Target, a YozE SAM-like domain-containing protein from Clostridium: MNRIILVDEKTTFRQWIVKSYLDNNPRGDLARDVLKDVNFPNTHDYSEMVDYLRYKKACKEAMDVFRSSYRTFAKLKGLD

Starting antibody Fv: VH: QVQLVQSGGEVKKPGASVKVSCKASGYTITDYSTSWVRQAPGQGLEWMGWIFKRIDDDNYEQKFQGRVTMTTDTSTGTAYMELRSLTSDDTAVYYCARGDIDGLGGIDIWAFDVWGQGTTVTVSS VL: DIQLTQSPDSLAVSLGERATINCKSSQSLYHRSYKRSALAWYQQKPGQPPKLLIYWASTRASGVPDRFSGSGSGTDFTLTISSLQAEDVAVYYCQQSLTKSWTFGGGTKVDIK

This is the structural model for those sequences.
Amino acid sequence: MNRIILVDEKTTFRQWIVKSYLDNNPRGDLARDVLKDVNFPNTHDYSEMVDYLRYKKACKEAMDVFRSSYRTFAKLKGLD
Amino acid sequence: QVQLVQSGGEVKKPGASVKVSCKASGYTITDYSTSWVRQAPGQGLEWMGWIFKRIDDDNYEQKFQGRVTMTTDTSTGTAYMELRSLTSDDTAVYYCARGDIDGLGGIDIWAFDVWGQGTTVTVSS
Amino acid sequence: DIQLTQSPDSLAVSLGERATINCKSSQSLYHRSYKRSALAWYQQKPGQPPKLLIYWASTRASGVPDRFSGSGSGTDFTLTISSLQAEDVAVYYCQQSLTKSWTFGGGTKVDIK
Repeated sequence: MNRIILVDEKTTFRQWIVKSYLDNNPRGDLARDVLKDVNFPNTHDYSEMVDYLRYKKACKEAMDVFRSSYRTFAKLKGLD
Repeated sequence: QVQLVQSGGEVKKPGASVKVSCKASGYTITDYSTSWVRQAPGQGLEWMGWIFKRIDDDNYEQKFQGRVTMTTDTSTGTAYMELRSLTSDDTAVYYCARGDIDGLGGIDIWAFDVWGQGTTVTVSS
Repeated sequence: DIQLTQSPDSLAVSLGERATINCKSSQSLYHRSYKRSALAWYQQKPGQPPKLLIYWASTRASGVPDRFSGSGSGTDFTLTISSLQAEDVAVYYCQQSLTKSWTFGGGTKVDIK
């Protein structure tokens, strides 16, 4: 682990995930999708983001990546 | 016309700071990343870092961490790079360069497609 | 960090002959989502900024003459100038964009023999 990025309480998942836009992995794929989608919710509400992804007909793999990424995000917020 | 126009050359003493400007024309500067790349006399290209203002992402190369600051003035479309605690090893031409990585221009190029003309910074005692 | 090694350091080629420049990466530059290698080539003439020639290893940038071509994948890449012209005298750099540190190779100087 080359560095630890802290997440303050005001940072939304959208703000956090888009910074992975250069990652060559599924989390990077999600980051690039979110970066290009101006309508992806900028919210603290997990359910709103899930509902949006279902509305956009995100596949199971995309939903799995979102849930995994959100779990990481939630853990990092607890460090502040 | 898409272009990047940089401020004029500067002569500095060791220990001083320099701030180079890079004005974007023909595009919205926050839609792209802006990198700074330097080239010492007779040497190759050295990436210093970037700023991607739309997502407030900045990333500096380790050797410059702590003495470089990159900023963007969105109202004027101008990027800035400030390098502090100059030594003679910092004598170089400094370039700004645009990176297209999010496809707002239609294609994810993942390269530096537009470059400024360069700014010569000379550090001498 | 990903290291890029260019070879040769300098090259002298007769007008109209083929020039070949190599770039080797310490790690694969293959991007799994774009299914292409994140490698660019730049030309820098004396007193000028670099100019983008090739991106995604083999895609020619707009306005670049078709005598310039890029090839390779993964770790081994080649820039070819099929028929060297006088205006092609320059230093050529490869650059990787797979990681956040978009780093350059050391450069290859191309001269006319």

Binder residues are marked HC (heavy chain) or LC (light chain) and numbered sequentially along each chain; unmarked residues belong to the target. All structures and effects here come from computation, and none has been measured.

The site is a loop running from Y21 to N25, plus the helices on either side. At the start, HC W50, F52, I55, I101 and W110 gather around V18, Y21 and L22, while HC D108 pairs with K36. CDR-L1 meets N24, P26 and D29.

## Candidate 1: HC 102

The substitution is D to T at HC position 102 in CDR-H3, where the aspartate only grazes L35 and K36. The candidate is predicted to outperform the start and becomes the best design so far. Threonine packs against L35, probably because its methyl group suits a leucine neighbour better than a carboxylate does.

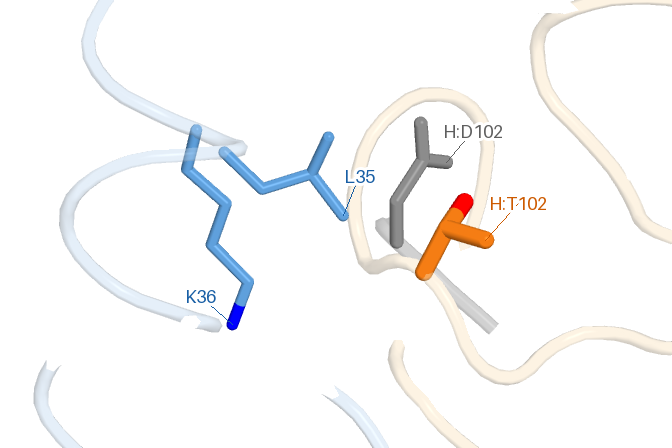
D to T at HC position 102 beside L35 and K36, with the old side chain gray, the new one orange and target residues blue. Each close-up shows one of several predicted models, with close polar atoms joined by dashes; a bond that most other predictions lack is treated as absent in the text.

## Candidate 2: LC 100

Next is K to Y at LC position 100 in CDR-L3. The lysine rests on L22, near the likewise positive R3. The models show essentially no difference in complex formation, so lysine stays. Tyrosine finds no stable contact, although HC W50 gains a hydrogen bond to Y21 and HC N59 one to R3. Lost packing may offset these gains and the relief from repulsion.

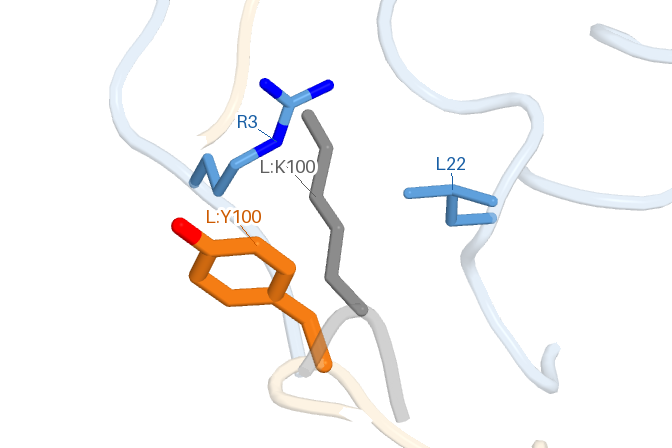
K to Y at LC position 100, with R3 and L22.

## Candidate 3: HC 55

I to D at HC position 55 replaces a CDR-H2 side chain lying against V18, K19 and Y21. A severe impairment is predicted, and the complex cannot be modelled confidently. The likely cause is that a short, charged group gives up nonpolar packing and is costly to strip of water.

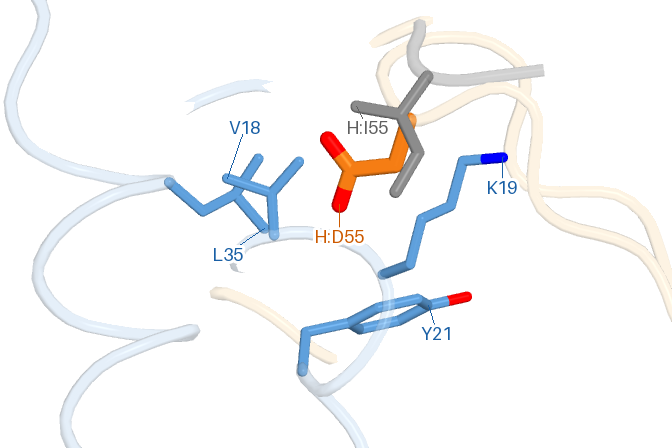
I to D at HC position 55, overlaid on the earlier pose near V18, K19, Y21 and L35.

## Candidate 4: HC 32 and 57, LC 31

This combines Y to E at HC position 32, D to M at HC position 57 and H to G at LC position 31. HC Y32 has no persistent contact. HC D57 forms a salt bridge with R3, touches K19 and hydrogen-bonds to Y21, while LC H31 packs and hydrogen-bonds with N24.

The set is predicted to underperform the best design so far by a wide margin, with no reliable pose. Removing polar contacts from both chains could explain this, but no single substitution can be blamed.

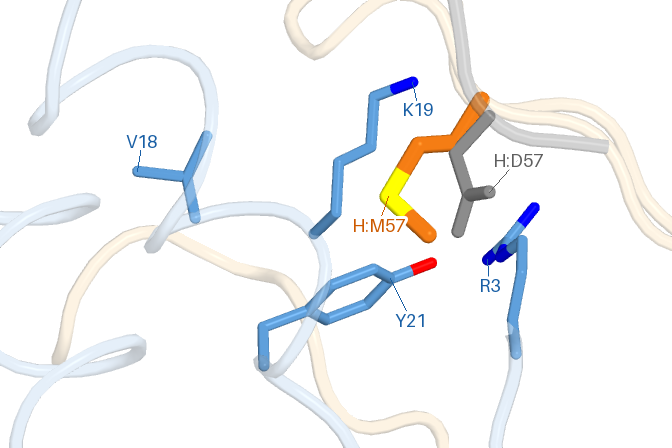
D to M at HC position 57, overlaid on the earlier pose near R3, V18, K19 and Y21.

## Candidate 5: HC 55 and 103, LC 30

Here we have I to E at HC position 55, G to W at HC position 103 and Y to N at LC position 30. HC I55 covers V18, K19 and Y21, HC G103 brushes K36, and LC Y30 makes a backbone hydrogen bond with N24.

The computed consequence is a large loss, with no trustworthy placement. Another acid at HC 55 is a suspect, though tryptophan might also crowd CDR-H3.

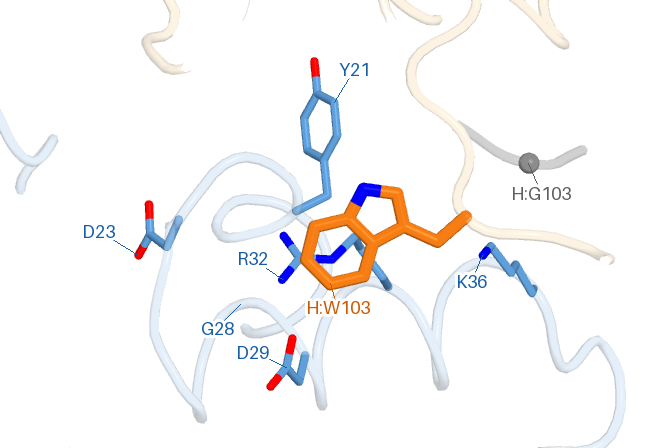
G to W at HC position 103, overlaid on the earlier pose, with target residues including D29, R32 and K36.

## Candidate 6: HC 55 and 103, LC 30 again

The same residues, with the same contacts, now change from I to D at HC position 55, G to S at HC position 103 and Y to R at LC position 30. Modelling points to a major impairment and leaves the pose uncertain. The aspartate was very damaging alone, and its companions evidently do not rescue it.

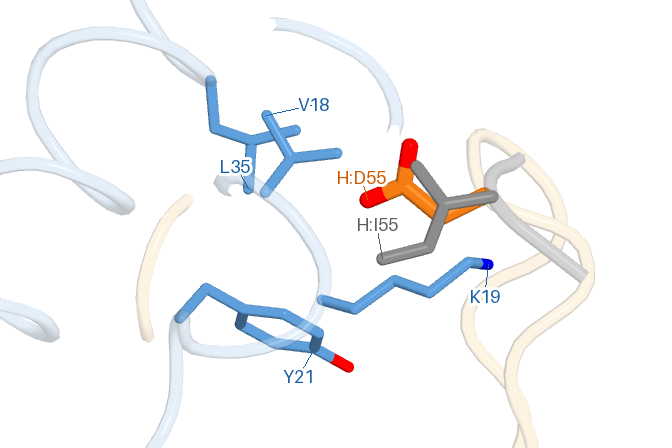
I to D at HC position 55, with V18, K19, Y21 and L35.

## Candidate 7: LC 30

Y to F at LC position 30 removes the hydroxyl from a CDR-L1 residue whose backbone bonds to N24. It is predicted to roughly match the best design so far and is not kept. The bond survives, suggesting that the hydroxyl contributes little.

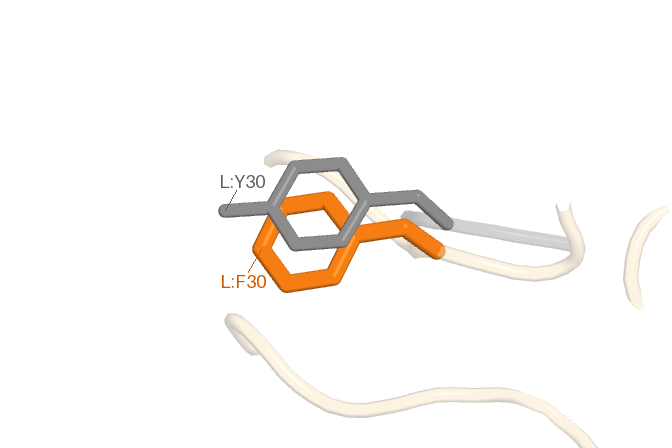
Y to F at LC position 30, with no target residue near enough to draw.

## Candidate 8: LC 32

R to Y at LC position 32 replaces an arginine whose only steady contact in the current model is a backbone hydrogen bond to N24. No real difference is predicted, and arginine stays. Tyrosine makes the same bond, which presumably needs neither side chain in particular.

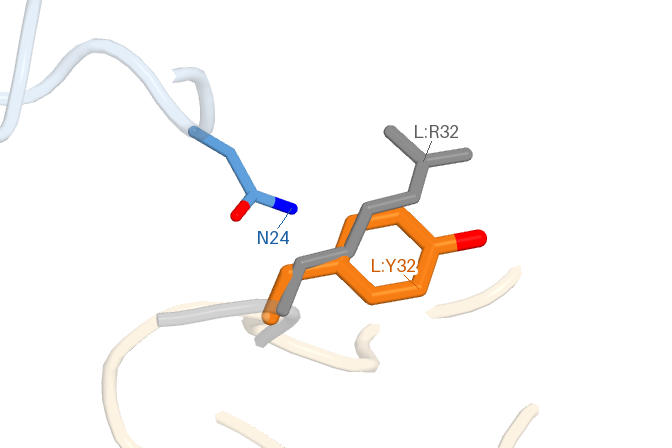
R to Y at LC position 32, with N24.

## Candidate 9: HC 52

F to R at HC position 52 replaces a CDR-H2 ring that touches Y21 and L35. The models indicate a probable impairment. Arginine keeps Y21 but loses L35, and HC I55 leaves K19, although LC Y34 picks up target R32. A flexible, charged chain seems less able than a broad ring to span this nonpolar patch.

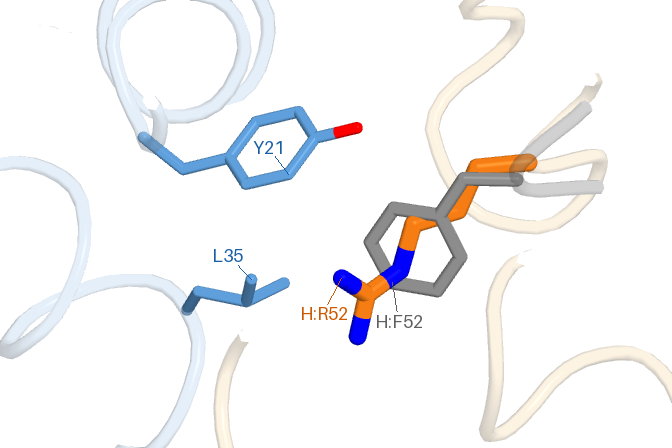
F to R at HC position 52, with Y21 and L35.

## Candidate 10: HC 52 again

F to H at HC position 52 changes the same ring against Y21 and L35. This is predicted to fall far below the best design so far. Histidine hardly reaches Y21, HC I55 trades K19 for L35, and LC Y34 again meets target R32. Aromaticity alone appears insufficient, as histidine is probably too small and polar.

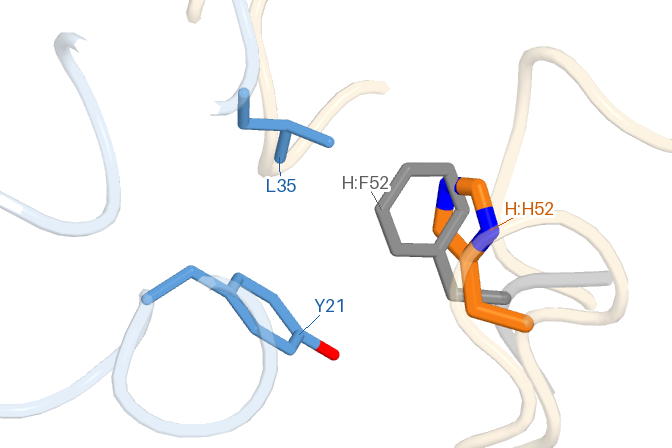
F to H at HC position 52, with Y21 and L35.

## Candidate 11: HC 55 and 101, LC 31

The substitutions are I to Y at HC position 55, I to F at HC position 101 and H to Q at LC position 31. Both isoleucines touch Y21, with HC I55 also on V18 and K19 and HC I101 on L22. LC H31 engages N24.

The predicted result is a large loss. HC Y55 lies on V18 and L35, and HC F101 only on L22. HC D57 loses its bond to Y21, and HC F52 loses L35. LC Q31 preserves the N24 contacts, and LC S33 gains a bond to target R32. The added bulk plausibly disrupts the fit around Y21.

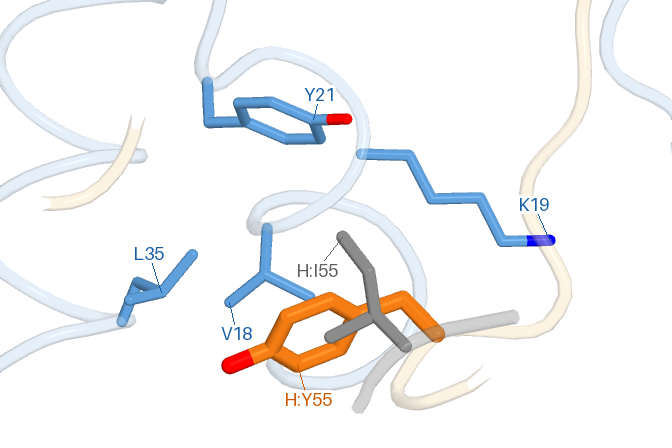
I to Y at HC position 55, with V18, K19, Y21 and L35.

## Candidate 12: HC 55

I to P at HC position 55 again alters the residue covering V18, K19 and Y21. A strong impairment is expected from the models. Proline touches V18, Y21 and L35, HC D56 gains a backbone bond to K19, and HC F52 loses L35. These contacts hardly explain so large a drop; proline may strain the loop.

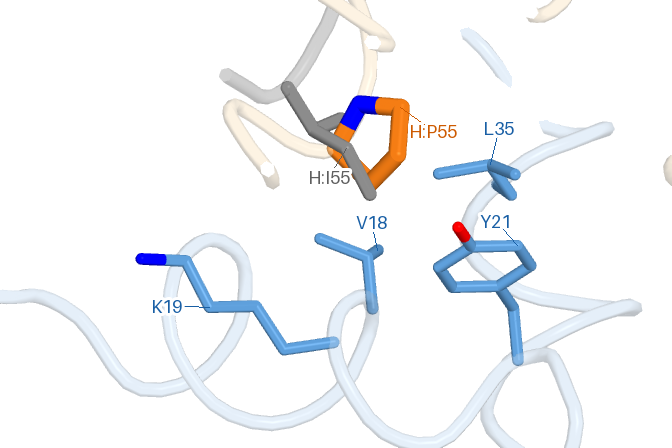
I to P at HC position 55, with V18, K19, Y21 and L35.

## Candidate 13: HC 52 and 58, LC 31

This joins F to W at HC position 52, D to W at HC position 58 and H to Q at LC position 31. Beforehand, HC F52 spans Y21 and L35, HC D58 skims R3, and LC H31 packs and bonds with N24.

The set is predicted to outperform the best design so far and is carried forward. HC W52 keeps both partners, HC W58 packs against R3 with a backbone hydrogen bond, and LC Q31 retains only the packing on N24. Elsewhere, HC D56 bonds to K19 and LC S33 and Y34 engage target R32, while some HC packing on K19, L22 and L35 disappears. The larger rings may help, but their contributions are not isolated.

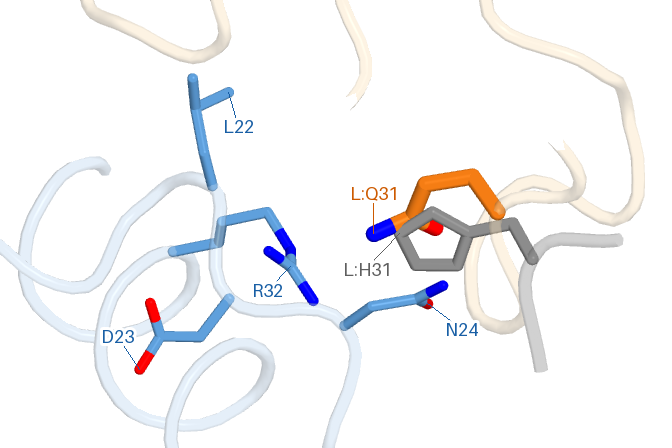
H to Q at LC position 31, with target L22, D23, N24 and R32.

## Candidate 14: LC 100 again

K to Y at LC position 100 returns in the new background, where lysine touches Y21 and L22 and bonds to the K19 backbone. Predicted complex formation shows little difference, so it is not adopted. Tyrosine packs against R3 and L22, and both it and HC W50 bond to Y21, while HC W58 loses its bond to R3. This looks like an even trade.

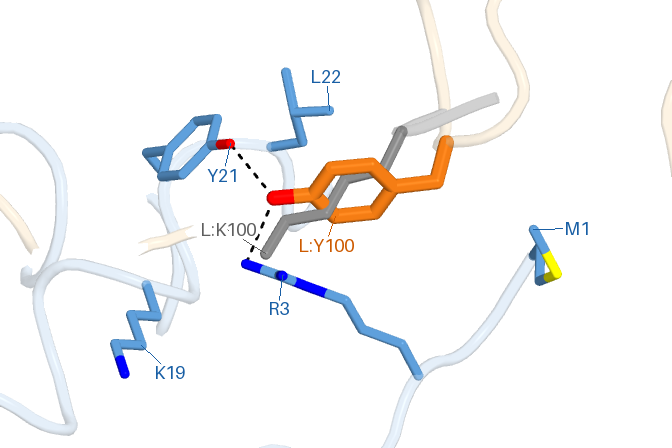
K to Y at LC position 100, with M1, R3, K19, Y21 and L22.

## Candidate 15: LC 30 to 32

CDR-L1 receives Y to L at LC position 30, Q to H at LC position 31 and R to Y at LC position 32. All the old residues contact N24, and LC R32 now also touches N25 and forms a salt bridge with D29.

The models call this a probable impairment. The N24 contacts persist, and LC Y32 packs along N24, N25, P26 and D29. However, a neutral hydrogen bond replaces the salt bridge, and LC S33 loses its bond to target R32. Those losses may outweigh the packing, which would fit candidate 8, where there was no steady salt bridge to lose.

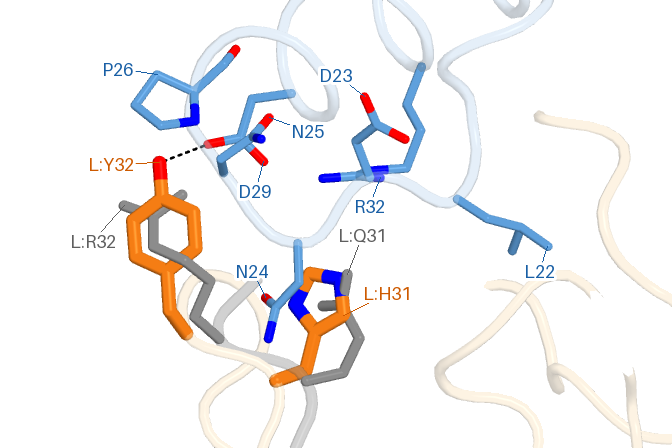
R to Y at LC position 32 and Q to H at LC position 31, with target residues including N24, N25, P26 and D29.

## Candidate 16: HC 33 and 105, LC 100

The set is S to T at HC position 33, G to S at HC position 105 and K to Y at LC position 100. Neither HC residue has a lasting target contact, while LC K100 meets Y21, L22 and the K19 backbone.

It is predicted to outperform the best design so far and is kept. LC Y100 packs against R3 and S20 through L22, with modelled hydrogen bonds to D23 and along the backbone from K19 to D23, probably not all at once. HC W50 again gains its Y21 bond as HC W58 loses its R3 bond. HC T33 and S105 still make no steady contact. Since tyrosine alone was a wash, one or both may act indirectly by shaping the loops.

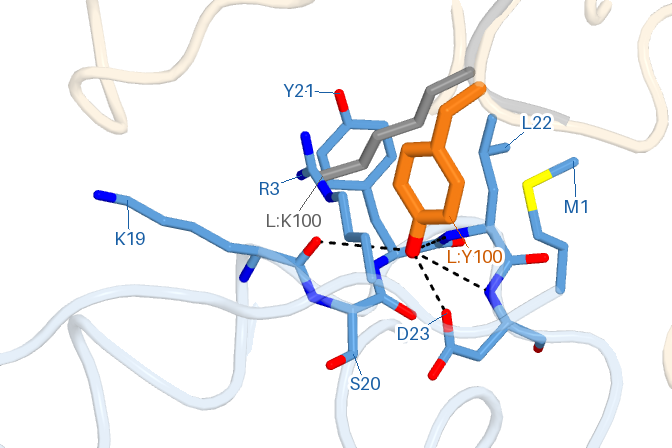
K to Y at LC position 100, with M1, R3 and K19 through D23.

## The resulting design

Candidate 16 is the best overall, with predicted binding far better than the start. It carries HC T33, W52, W58, T102 and S105, plus LC Q31 and Y100.

Final sequence: VH: QVQLVQSGGEVKKPGASVKVSCKASGYTITDYTTSWVRQAPGQGLEWMGWIWKRIDDWNYEQKFQGRVTMTTDTSTGTAYMELRSLTSDDTAVYYCARGDITGLSGIDIWAFDVWGQGTTVTVSS VL: DIQLTQSPDSLAVSLGERATINCKSSQSLYQRSYKRSALAWYQQKPGQPPKLLIYWASTRASGVPDRFSGSGSGTDFTLTISSLQAEDVAVYYCQQSLTYSWTFGGGTKVDIK

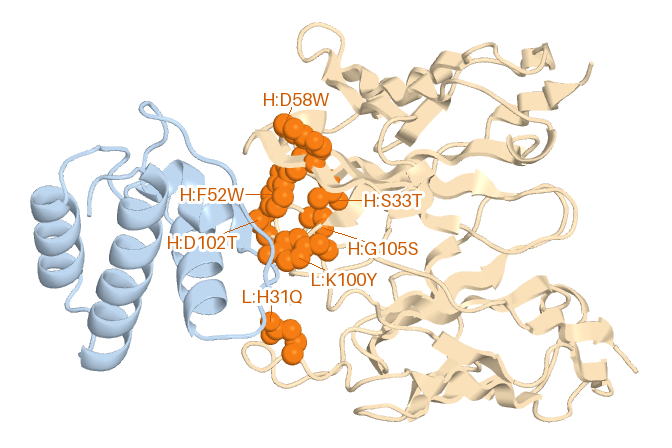
The final complex, with the target pale blue, the binder pale orange and side chains that differ from the start as orange spheres.

The predictions favor a snug, largely nonpolar surround for Y21 and L22, built from HC W50, W52, I55, I101 and W110. They prefer isoleucine at HC 55, a large hydrophobic ring at HC 52, and threonine over aspartate at HC 102 beside L35. Tyrosine at LC 100 is favored only together with the accompanying HC substitutions.

Around that core, the favored design keeps complementary charges: HC D57 with R3, HC D108 with K36, and LC R32 with D29. LC 30 to 32 hold N24, partly through backbone bonds that tolerate some side-chain change. The predictions argue against acids or proline at HC 55, arginine or histidine at HC 52, and combinations that strip contacts from Y21 or give up the salt bridges to R3 or D29.